# Shaping a nanobody against the penicillinase repressor

The starting design is a nanobody resting against the strands of its target, the penicillinase repressor from Bacillota.

Target: MKKYEVTNKELDVLKILWESQKSLTAKDIHTINPDLVLSTIQISLKKLIKKKLIEVKDIVYSGTVLTRSYVPLVSEEAFVIDQYAGLNISVLLSEFLGNSSSEKMSEELEELEEILRQKKRDLQ

Starting design: QLQLVESGGGLVQAGGSLRLSCTASGSADLMGWFRQGPGKEREFVAVIDLDNGKTYYVDSVKGRFTISRDNAKNTLYLQMNSLKSEDTAVYYCAANGLEDNGYLYWGKGTRVTVSS

Predicted structure:
Amino acid sequence: MKKYEVTNKELDVLKILWESQKSLTAKDIHTINPDLVLSTIQISLKKLIKKKLIEVKDIVYSGTVLTRSYVPLVSEEAFVIDQYAGLNISVLLSEFLGNSSSEKMSEELEELEEILRQKKRDLQ
Amino acid sequence: QLQLVESGGGLVQAGGSLRLSCTASGSADLMGWFRQGPGKEREFVAVIDLDNGKTYYVDSVKGRFTISRDNAKNTLYLQMNSLKSEDTAVYYCAANGLEDNGYLYWGKGTRVTVSS
């Protein structure tokens, strides 16, 4: 059963937040994707807060405007894993590693080894 | 139209305390306090998010000022402790409306003077 359920508009907003290196206001989100109407963005942000997928990071003051900025609480990876119950991790890793460059593959393998080592310690 | 009425300003000695009040004629999403010192631009002081109760402060007032709200009276407070001469300013209550796109409604302001 999925832990996270969102509408298409909510997912559009989430994707913009995940791609950002900084917190974004509703107006920032509209600027990035003008096809999303500001009122729809604001409704989506309120619903995402209730679902605990995002949070208010800060209050932004700009001239005559006072608004909120937002950050995701759940990583894109955590969300994707939740959406696809029964994903075969071995097959996924094989596909990922087969598509990586030699330099990136070496870095990814070292990182994966450390993750596996840490997880093994935690399980006992 | 959201109307905001401030009160509680006055003259106080440095190190003293003062509590500002702001009564709103309607509902708001964000409410807070701004100030404008002599010869300075209006600056953010404190805001409360009325949906979740989270508060935000400018660094210079953290630990000294507390923003709070009495929902029954539809009144916003700013408790100002350990006042400094730098806190001398006209203090304005501000709020966005519930149907708003972030525009602020402003009160007329209340003057706070901190003497040494």
């Amino acid at each position: 059963m999925k832990k996270y359920e969102v509408t298409n508009k909510e997912l559009d907003v989430l994707k913009i937040l995940w791609e950002s290196q900084k917190s974004l206001t509703a107006k920032d989100i509209h600027t990035i994707n003008p096809d999303l109407v500001l009122s729809t963005i604001q409704i989506s942000l309120k619903k995402l807060i209730k679902k605990k997928l995002i949070e208010v990071k800060d209050i932004v003051y700009s001239g005559t405007v006072l608004t909120r900025s937002y950050v995701p609480l759940v990583s894109e990876e955590a969300f994707v894993i939740d959406q696809y119950a029964g994903l075969n991790i071995s097959v996924l890793l094989s596909e990922f590693l087969g598509n990586s460059s030699s330099e990136k593959m070496s870095e990814e393998l070292e990182e994966l080894e450390e993750i596996l080592r840490q997880k093994k310690r935690d399980l006992q | 139209q959201l109307q905001l009425v401030e009160s509680g300003g006055g003259l106080v000695q440095a190190g003293g305390s003062l509590r500002l009040s702001c009564t709103a004629s309607g509902s708001a999403d964000l409410m807070g306090w701004f100030r404008q010192g002599p010869g300075k631009e209006r600056e953010f002081v404190a805001v409360i998010d009325l949906d979740n109760g989270k508060t935000y402060y400018v660094d210079s007032v953290k630990g000294r000022f507390t923003i709070s709200r009495d929902n029954a009276k539809n009144t916003l407070y700013l408790q100002m402790n350990s006042l400094k001469s730098e806190d001398t300013a006209v203090y304005y209550c501000a709020a966005n409306g519930l149907e708003d796109n972030g525009y602020l409604y402003w009160g007329k302001g209340t003057r706070v003077t901190v003497s040494s």

All structures and binding changes here are computed predictions, not measurements. Numbering is sequential along each chain, without an antibody scheme.

Binder Leu30, Phe34, Val47, Tyr56 and Leu104 cover a hydrophobic patch around target Ile59, Tyr61 and Leu66. Binder Asp29, Asp49 and Asp51 form salt bridges with target Arg68, while binder Lys54, Gly102 and Leu104 hydrogen-bond to the target's backbone.

## 1. p.Tyr103Lys

Problem: Binder Tyr103 grazes target Thr64. Is the lysine candidate a stronger or weaker binder than the start?

Solution: Predicted stronger, and carried forward. Lysine also just grazes Thr64, but binder Asn96 gains a hydrogen bond to target Leu66's backbone, suggesting an indirect benefit.

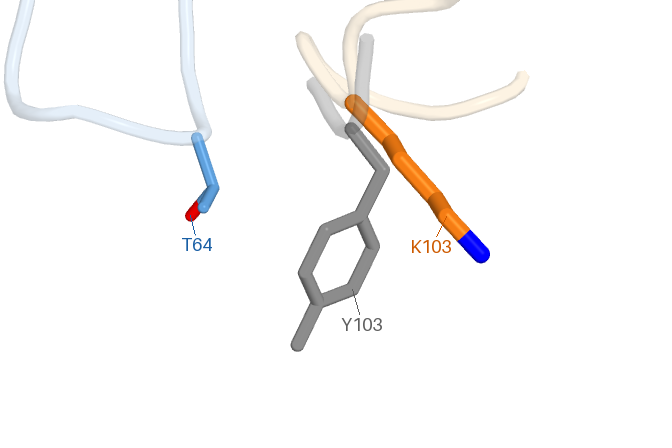
p.Tyr103Lys beside Thr64, with the old side chain gray, the new orange and target residues blue. Here and below, any dashes link polar atoms that lie close in one sampled model; the description keeps to bonds found in a majority of the models.

## 2. p.Val47Ile and p.Asp49Thr

Problem: Binder Val47 contacts target Ile59 and Leu66; binder Asp49 pairs with target Arg68. How do these substitutions change affinity?

Solution: They are predicted to lower it sharply, leaving no reliable pose. Crowding or the lost charge could be responsible.

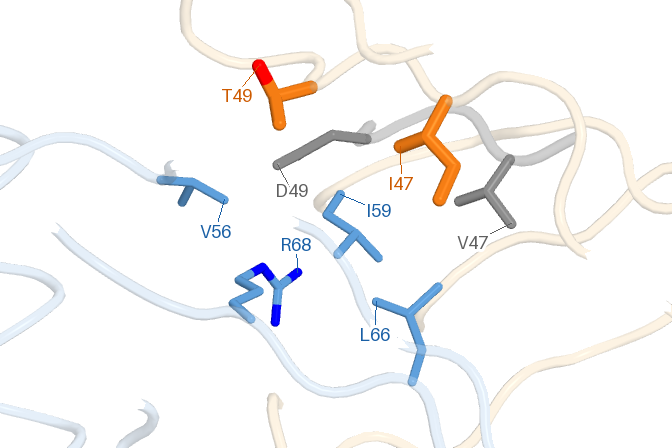
p.Val47Ile and p.Asp49Thr with target Ile59, Leu66 and Arg68.

## 3. p.Leu30Tyr and p.Tyr56Met

Problem: Binder Leu30 nestles against target Ile59, Leu66, Thr67 and Arg68, and binder Tyr56 against target Asp58 and Ile59. Is this candidate likely to gain or lose affinity?

Solution: A large loss is predicted. Its placement is uncertain, though tyrosine may be too bulky for position 30.

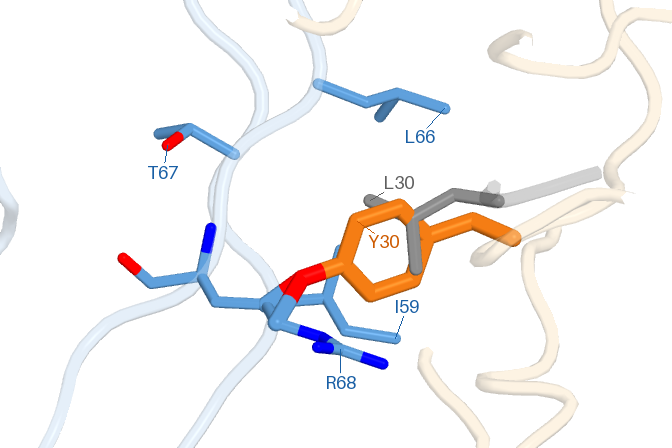
p.Leu30Tyr with target Ile59, Leu66, Thr67 and Arg68.

## 4. p.Val47Tyr and p.Leu104Ser

Problem: Binder Val47 touches target Ile59 and Leu66; binder Leu104 covers target Tyr61 and Thr64 through Leu66. Do these substitutions make a better binder?

Solution: No, a far worse one is predicted, without a dependable pose. Enlarging one hydrophobic residue and shrinking another may spoil the fit.

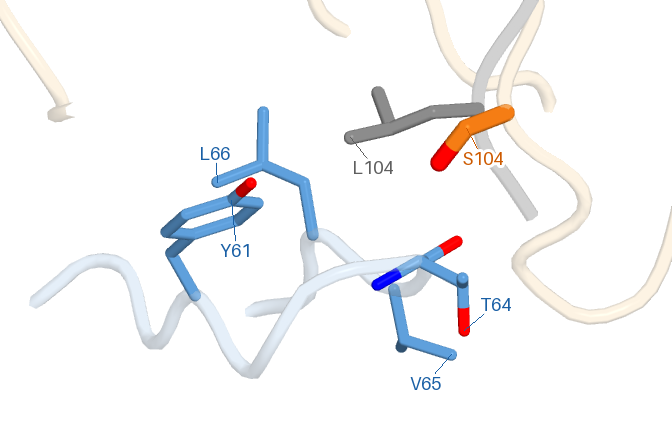
p.Leu104Ser overlaid on the earlier pose, with target Tyr61, Thr64, Val65 and Leu66.

## 5. p.Lys54Trp

Problem: Binder Lys54 hydrogen-bonds to target Val56's backbone. Is the tryptophan candidate stronger or weaker than the best design so far?

Solution: Much weaker, as modelled. Tryptophan leans on Val56 without that bond, and its bulk may shift the binder: Val47 loses target Leu66, and Asp51 loses target Arg68.

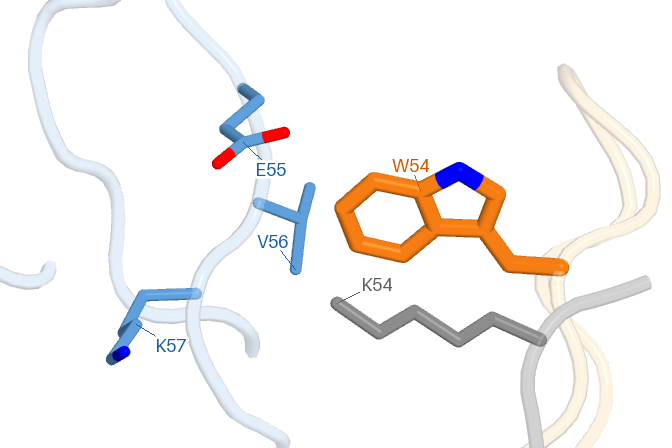
p.Lys54Trp with target Glu55, Val56 and Lys57.

## 6. p.Asn101Thr

Problem: Binder Asn101 hydrogen-bonds to target Gln42. How does threonine change affinity?

Solution: It lowers predicted affinity. Threonine makes no lasting contact, and binder Gly102 loses its backbone bond with target Leu66. Branching near the backbone may distort the loop.

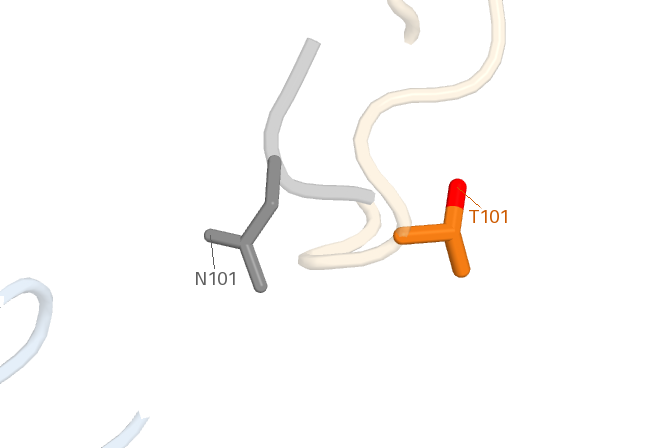
p.Asn101Thr, with the old binder overlaid on the new pose.

## 7. p.Leu30Phe

Problem: Binder Leu30 meets target Ile59, Leu66, Thr67 and Arg68. Is affinity likely to rise or fall with phenylalanine?

Solution: It is expected to fall. The ring misses Thr67, and binder Leu104 loses target Val65, suggesting that shape matters alongside hydrophobicity.

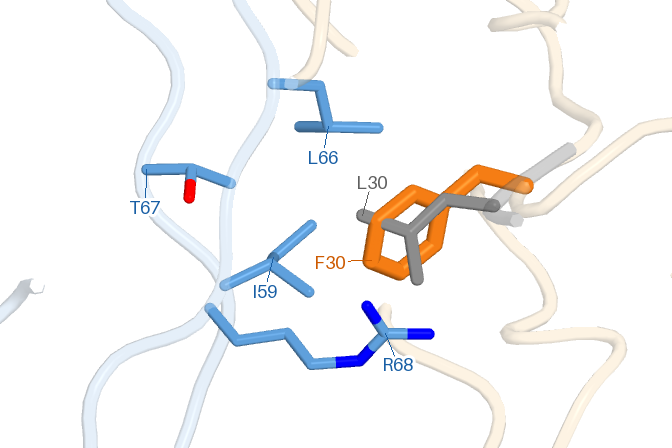
p.Leu30Phe with target Ile59, Leu66, Thr67 and Arg68.

## 8. p.Asp51Trp and p.Leu104Ser

Problem: Binder Asp51 pairs with target Arg68; binder Leu104 covers target Tyr61 and Thr64 through Leu66. Do these substitutions improve binding?

Solution: No, predicted binding worsens. Tryptophan lies against target Lys46, Ile49 and Arg68, and serine bonds to target Leu66's backbone. These contacts apparently cannot replace the lost salt bridge, packing and backbone pairing.

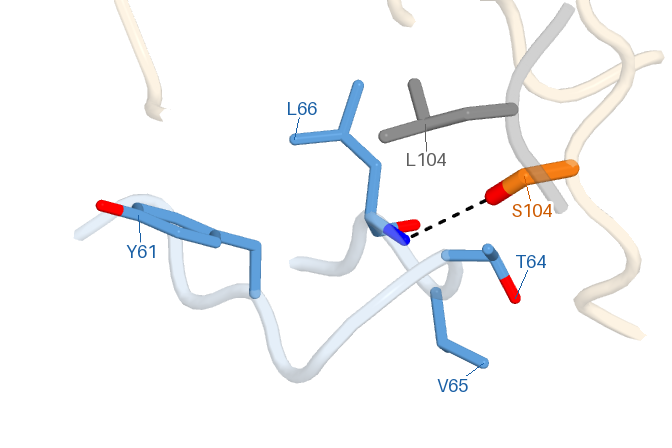
p.Leu104Ser with target Tyr61, Thr64, Val65 and Leu66.

## 9. p.Lys54Arg and p.Asn96Ser

Problem: Binder Lys54 and Asn96 hydrogen-bond to the backbones of target Val56 and Leu66, respectively. Is this candidate stronger or weaker?

Solution: Predicted far stronger, so both substitutions stay. Both bonds persist, while arginine also reaches target Lys57's backbone and serine settles against Leu66. Arginine's additional hydrogen-bond donors, serine's compactness or both may help.

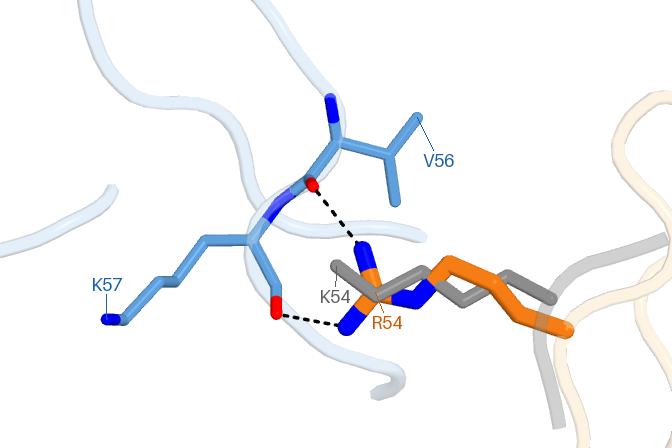
p.Lys54Arg with target Val56 and Lys57.

## 10. p.Leu98His

Problem: Binder Leu98 brushes target Gln42, Thr67, Arg68 and Tyr70. What does histidine do to affinity?

Solution: Computed affinity drops steeply. Histidine finds no stable partner, and the binder loses Phe44's packing against target Ile59 and hydrogen bonds to target Lys57 and Leu66. Leucine may help seat the loop.

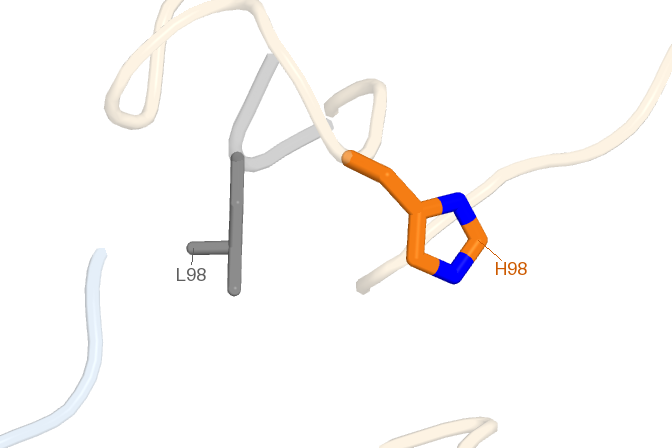
p.Leu98His, with the old binder overlaid on the new pose.

## 11. p.Leu30Asn and p.Asn52Gly

Problem: Binder Leu30 contacts target Ile59, Leu66 and Thr67; binder Asn52 skims target Val56. Is affinity likely to be gained or lost?

Solution: A large loss is predicted, with no convincing pose. A polar amide probably suits the hydrophobic patch poorly, though glycine may contribute.

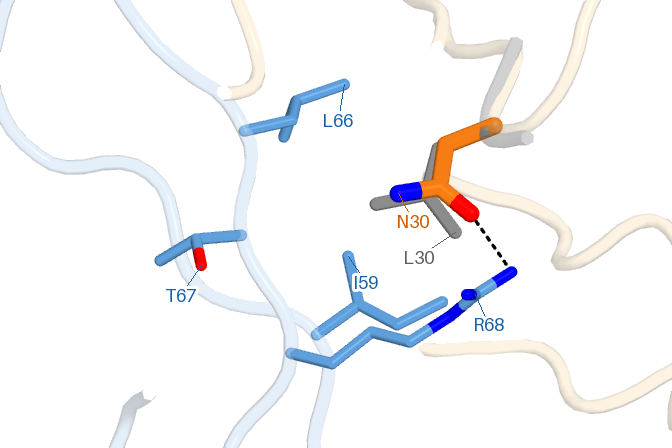
p.Leu30Asn with target Ile59, Leu66, Thr67 and Arg68.

## 12. p.Leu30Ile and p.Tyr56Arg

Problem: Binder Leu30 touches target Ile59, Leu66 and Thr67; binder Tyr56 rests on target Asp58 and Ile59. Is this candidate a better binder?

Solution: No, it is predicted to bind about equally and is set aside. Isoleucine keeps leucine's partners, while arginine trades tyrosine's packing for a salt bridge with Asp58. Gains and losses may cancel.

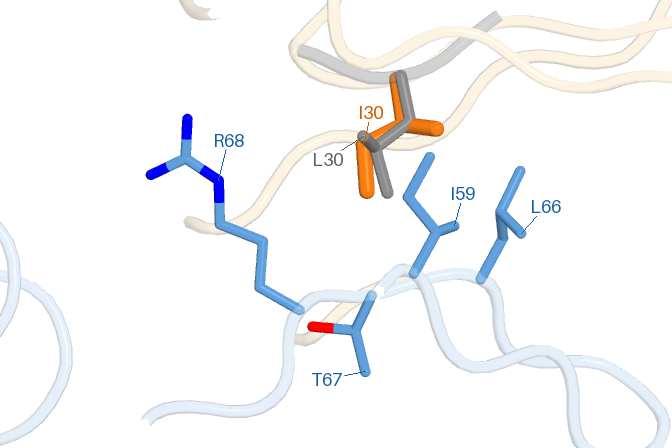
p.Leu30Ile with target Ile59, Leu66, Thr67 and Arg68.

## 13. p.Leu98Tyr and p.Gly102Leu

Problem: Binder Leu98 brushes target Gln42, Thr67, Arg68 and Tyr70; binder Gly102 pairs backbones with target Leu66. Is this candidate stronger or weaker?

Solution: Far weaker, as modelled. Tyrosine only grazes target Lys46, and leucine target Thr64 and Val65. Binder positions 96 and 102 lose their bonds to Leu66, perhaps because added bulk displaces the loop.

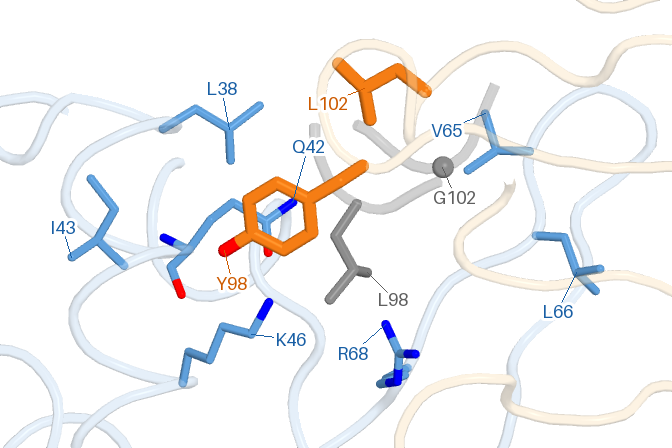
p.Leu98Tyr and p.Gly102Leu with target Gln42, Lys46, Val65 and Leu66.

## 14. p.Arg54Asp

Problem: Binder Arg54 bonds to the backbones of target Val56 and Lys57. How does aspartate change affinity?

Solution: It greatly lowers predicted affinity. Aspartate holds no steady contact, plausibly because it is short and cannot donate hydrogen bonds to backbone carbonyls.

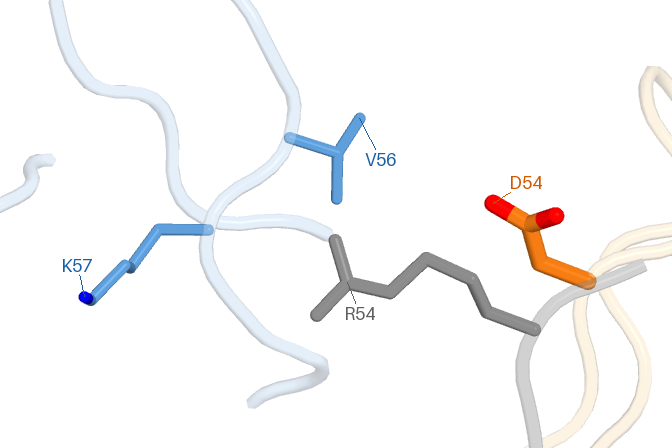
p.Arg54Asp with target Val56 and Lys57.

## 15. p.Asp51Tyr and p.Asn101Phe

Problem: Binder Asp51 now only skims target Arg68, and binder Asn101 target Leu38, Gln42 and Val65. Should affinity rise or fall?

Solution: It is predicted to fall. Tyrosine still skims Arg68, while phenylalanine rests on Leu38. Lost charge or a bulkier loop may outweigh that contact.

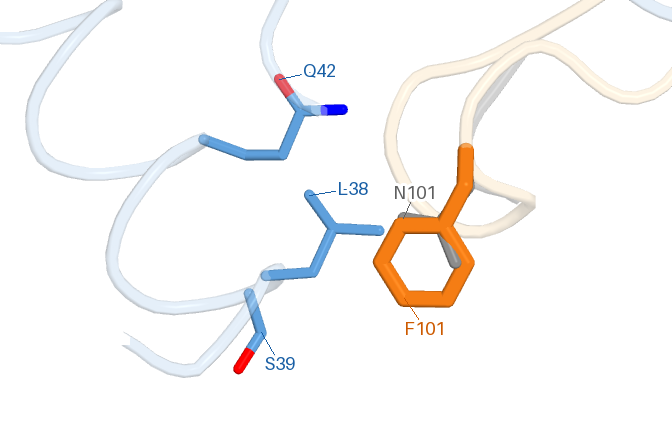
p.Asn101Phe with target Leu38, Ser39 and Gln42.

## 16. p.Gly97Arg and p.Asn101Gly

Problem: Binder Gly97 has no consistent partner; binder Asn101 lightly touches target Leu38, Gln42 and Val65. Do these substitutions make a better binder?

Solution: Yes, by prediction, and both are kept. Arginine finds no regular partner, and glycine merely brushes Leu38 and Val65, so the contacts do not explain the gain.

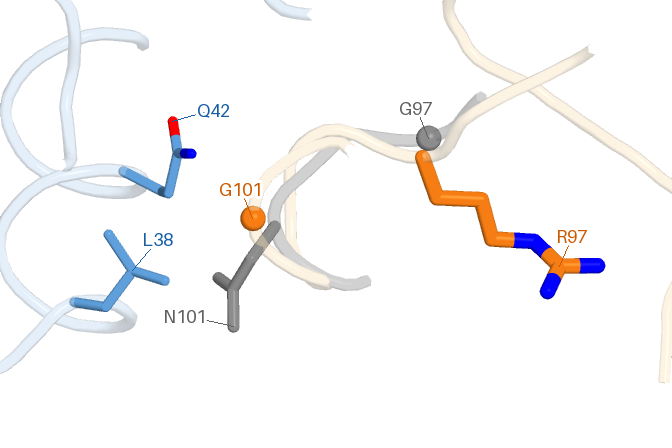
p.Gly97Arg and p.Asn101Gly with target Leu38 and Gln42.

## 17. p.Leu30Phe

Problem: In the best design so far, Leu30 contacts target Ile59, Leu66 and Thr67. Does phenylalanine make this version stronger or weaker?

Solution: Predicted much weaker. The ring keeps those partners and adds target Arg68, and binder Phe44 gains target Tyr61, but binder Tyr56 loses target Asp58. The ring may unsettle the surrounding fit.

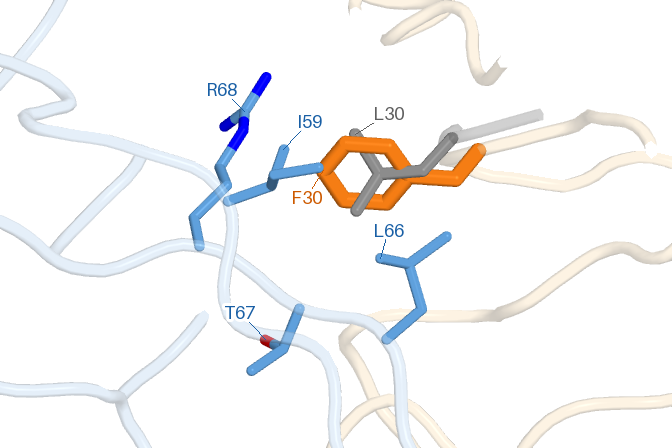
p.Leu30Phe with target Ile59, Leu66, Thr67 and Arg68.

## What this target wants

Candidate 16 is the overall best, predicted to bind far better than the start through a confidently modelled interface. It carries p.Lys54Arg, p.Asn96Ser, p.Gly97Arg, p.Asn101Gly and p.Tyr103Lys.

Final design: QLQLVESGGGLVQAGGSLRLSCTASGSADLMGWFRQGPGKEREFVAVIDLDNGRTYYVDSVKGRFTISRDNAKNTLYLQMNSLKSEDTAVYYCAASRLEDGGKLYWGKGTRVTVSS

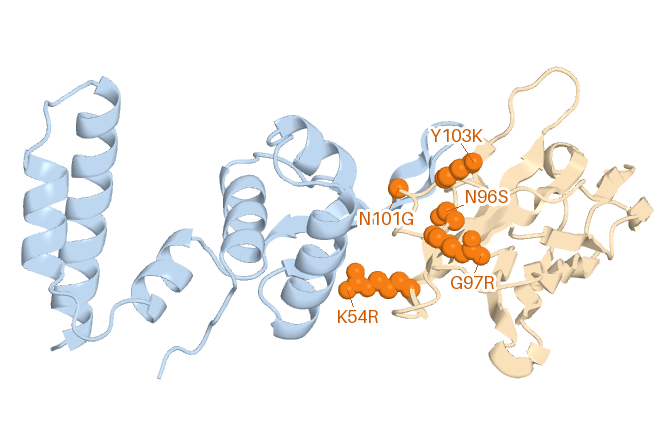
The final complex, with the target pale blue, the binder pale orange and changed side chains as orange spheres.

The predictions favor hydrophobic cover over target Ile59, Tyr61 and Leu66. The binder supplies it with a medium aliphatic side chain at 30, supported by Phe34, Phe44, Val47, Tyr56 and Leu104. Around this patch, they favor a long, positively charged hydrogen-bond donor at binder position 54 for target Val56's backbone, and aspartates at binder positions 49 and 51 facing target Arg68.

In the binder's long loop, the favored arrangement has small residues at 96, 101 and 102, leucine at 98, and backbone pairing with target Thr64 and Leu66. Binder Arg97 and Lys103 have no clear contact role.

Single substitutions argue against phenylalanine at 30, tryptophan or aspartate at 54, histidine at 98 and threonine at 101. Less certainly, because they were tested only in pairs, the predictions also disfavor a polar residue at 30 or 104, more bulk at 47 or 102, and removing the charge at 49 or 51.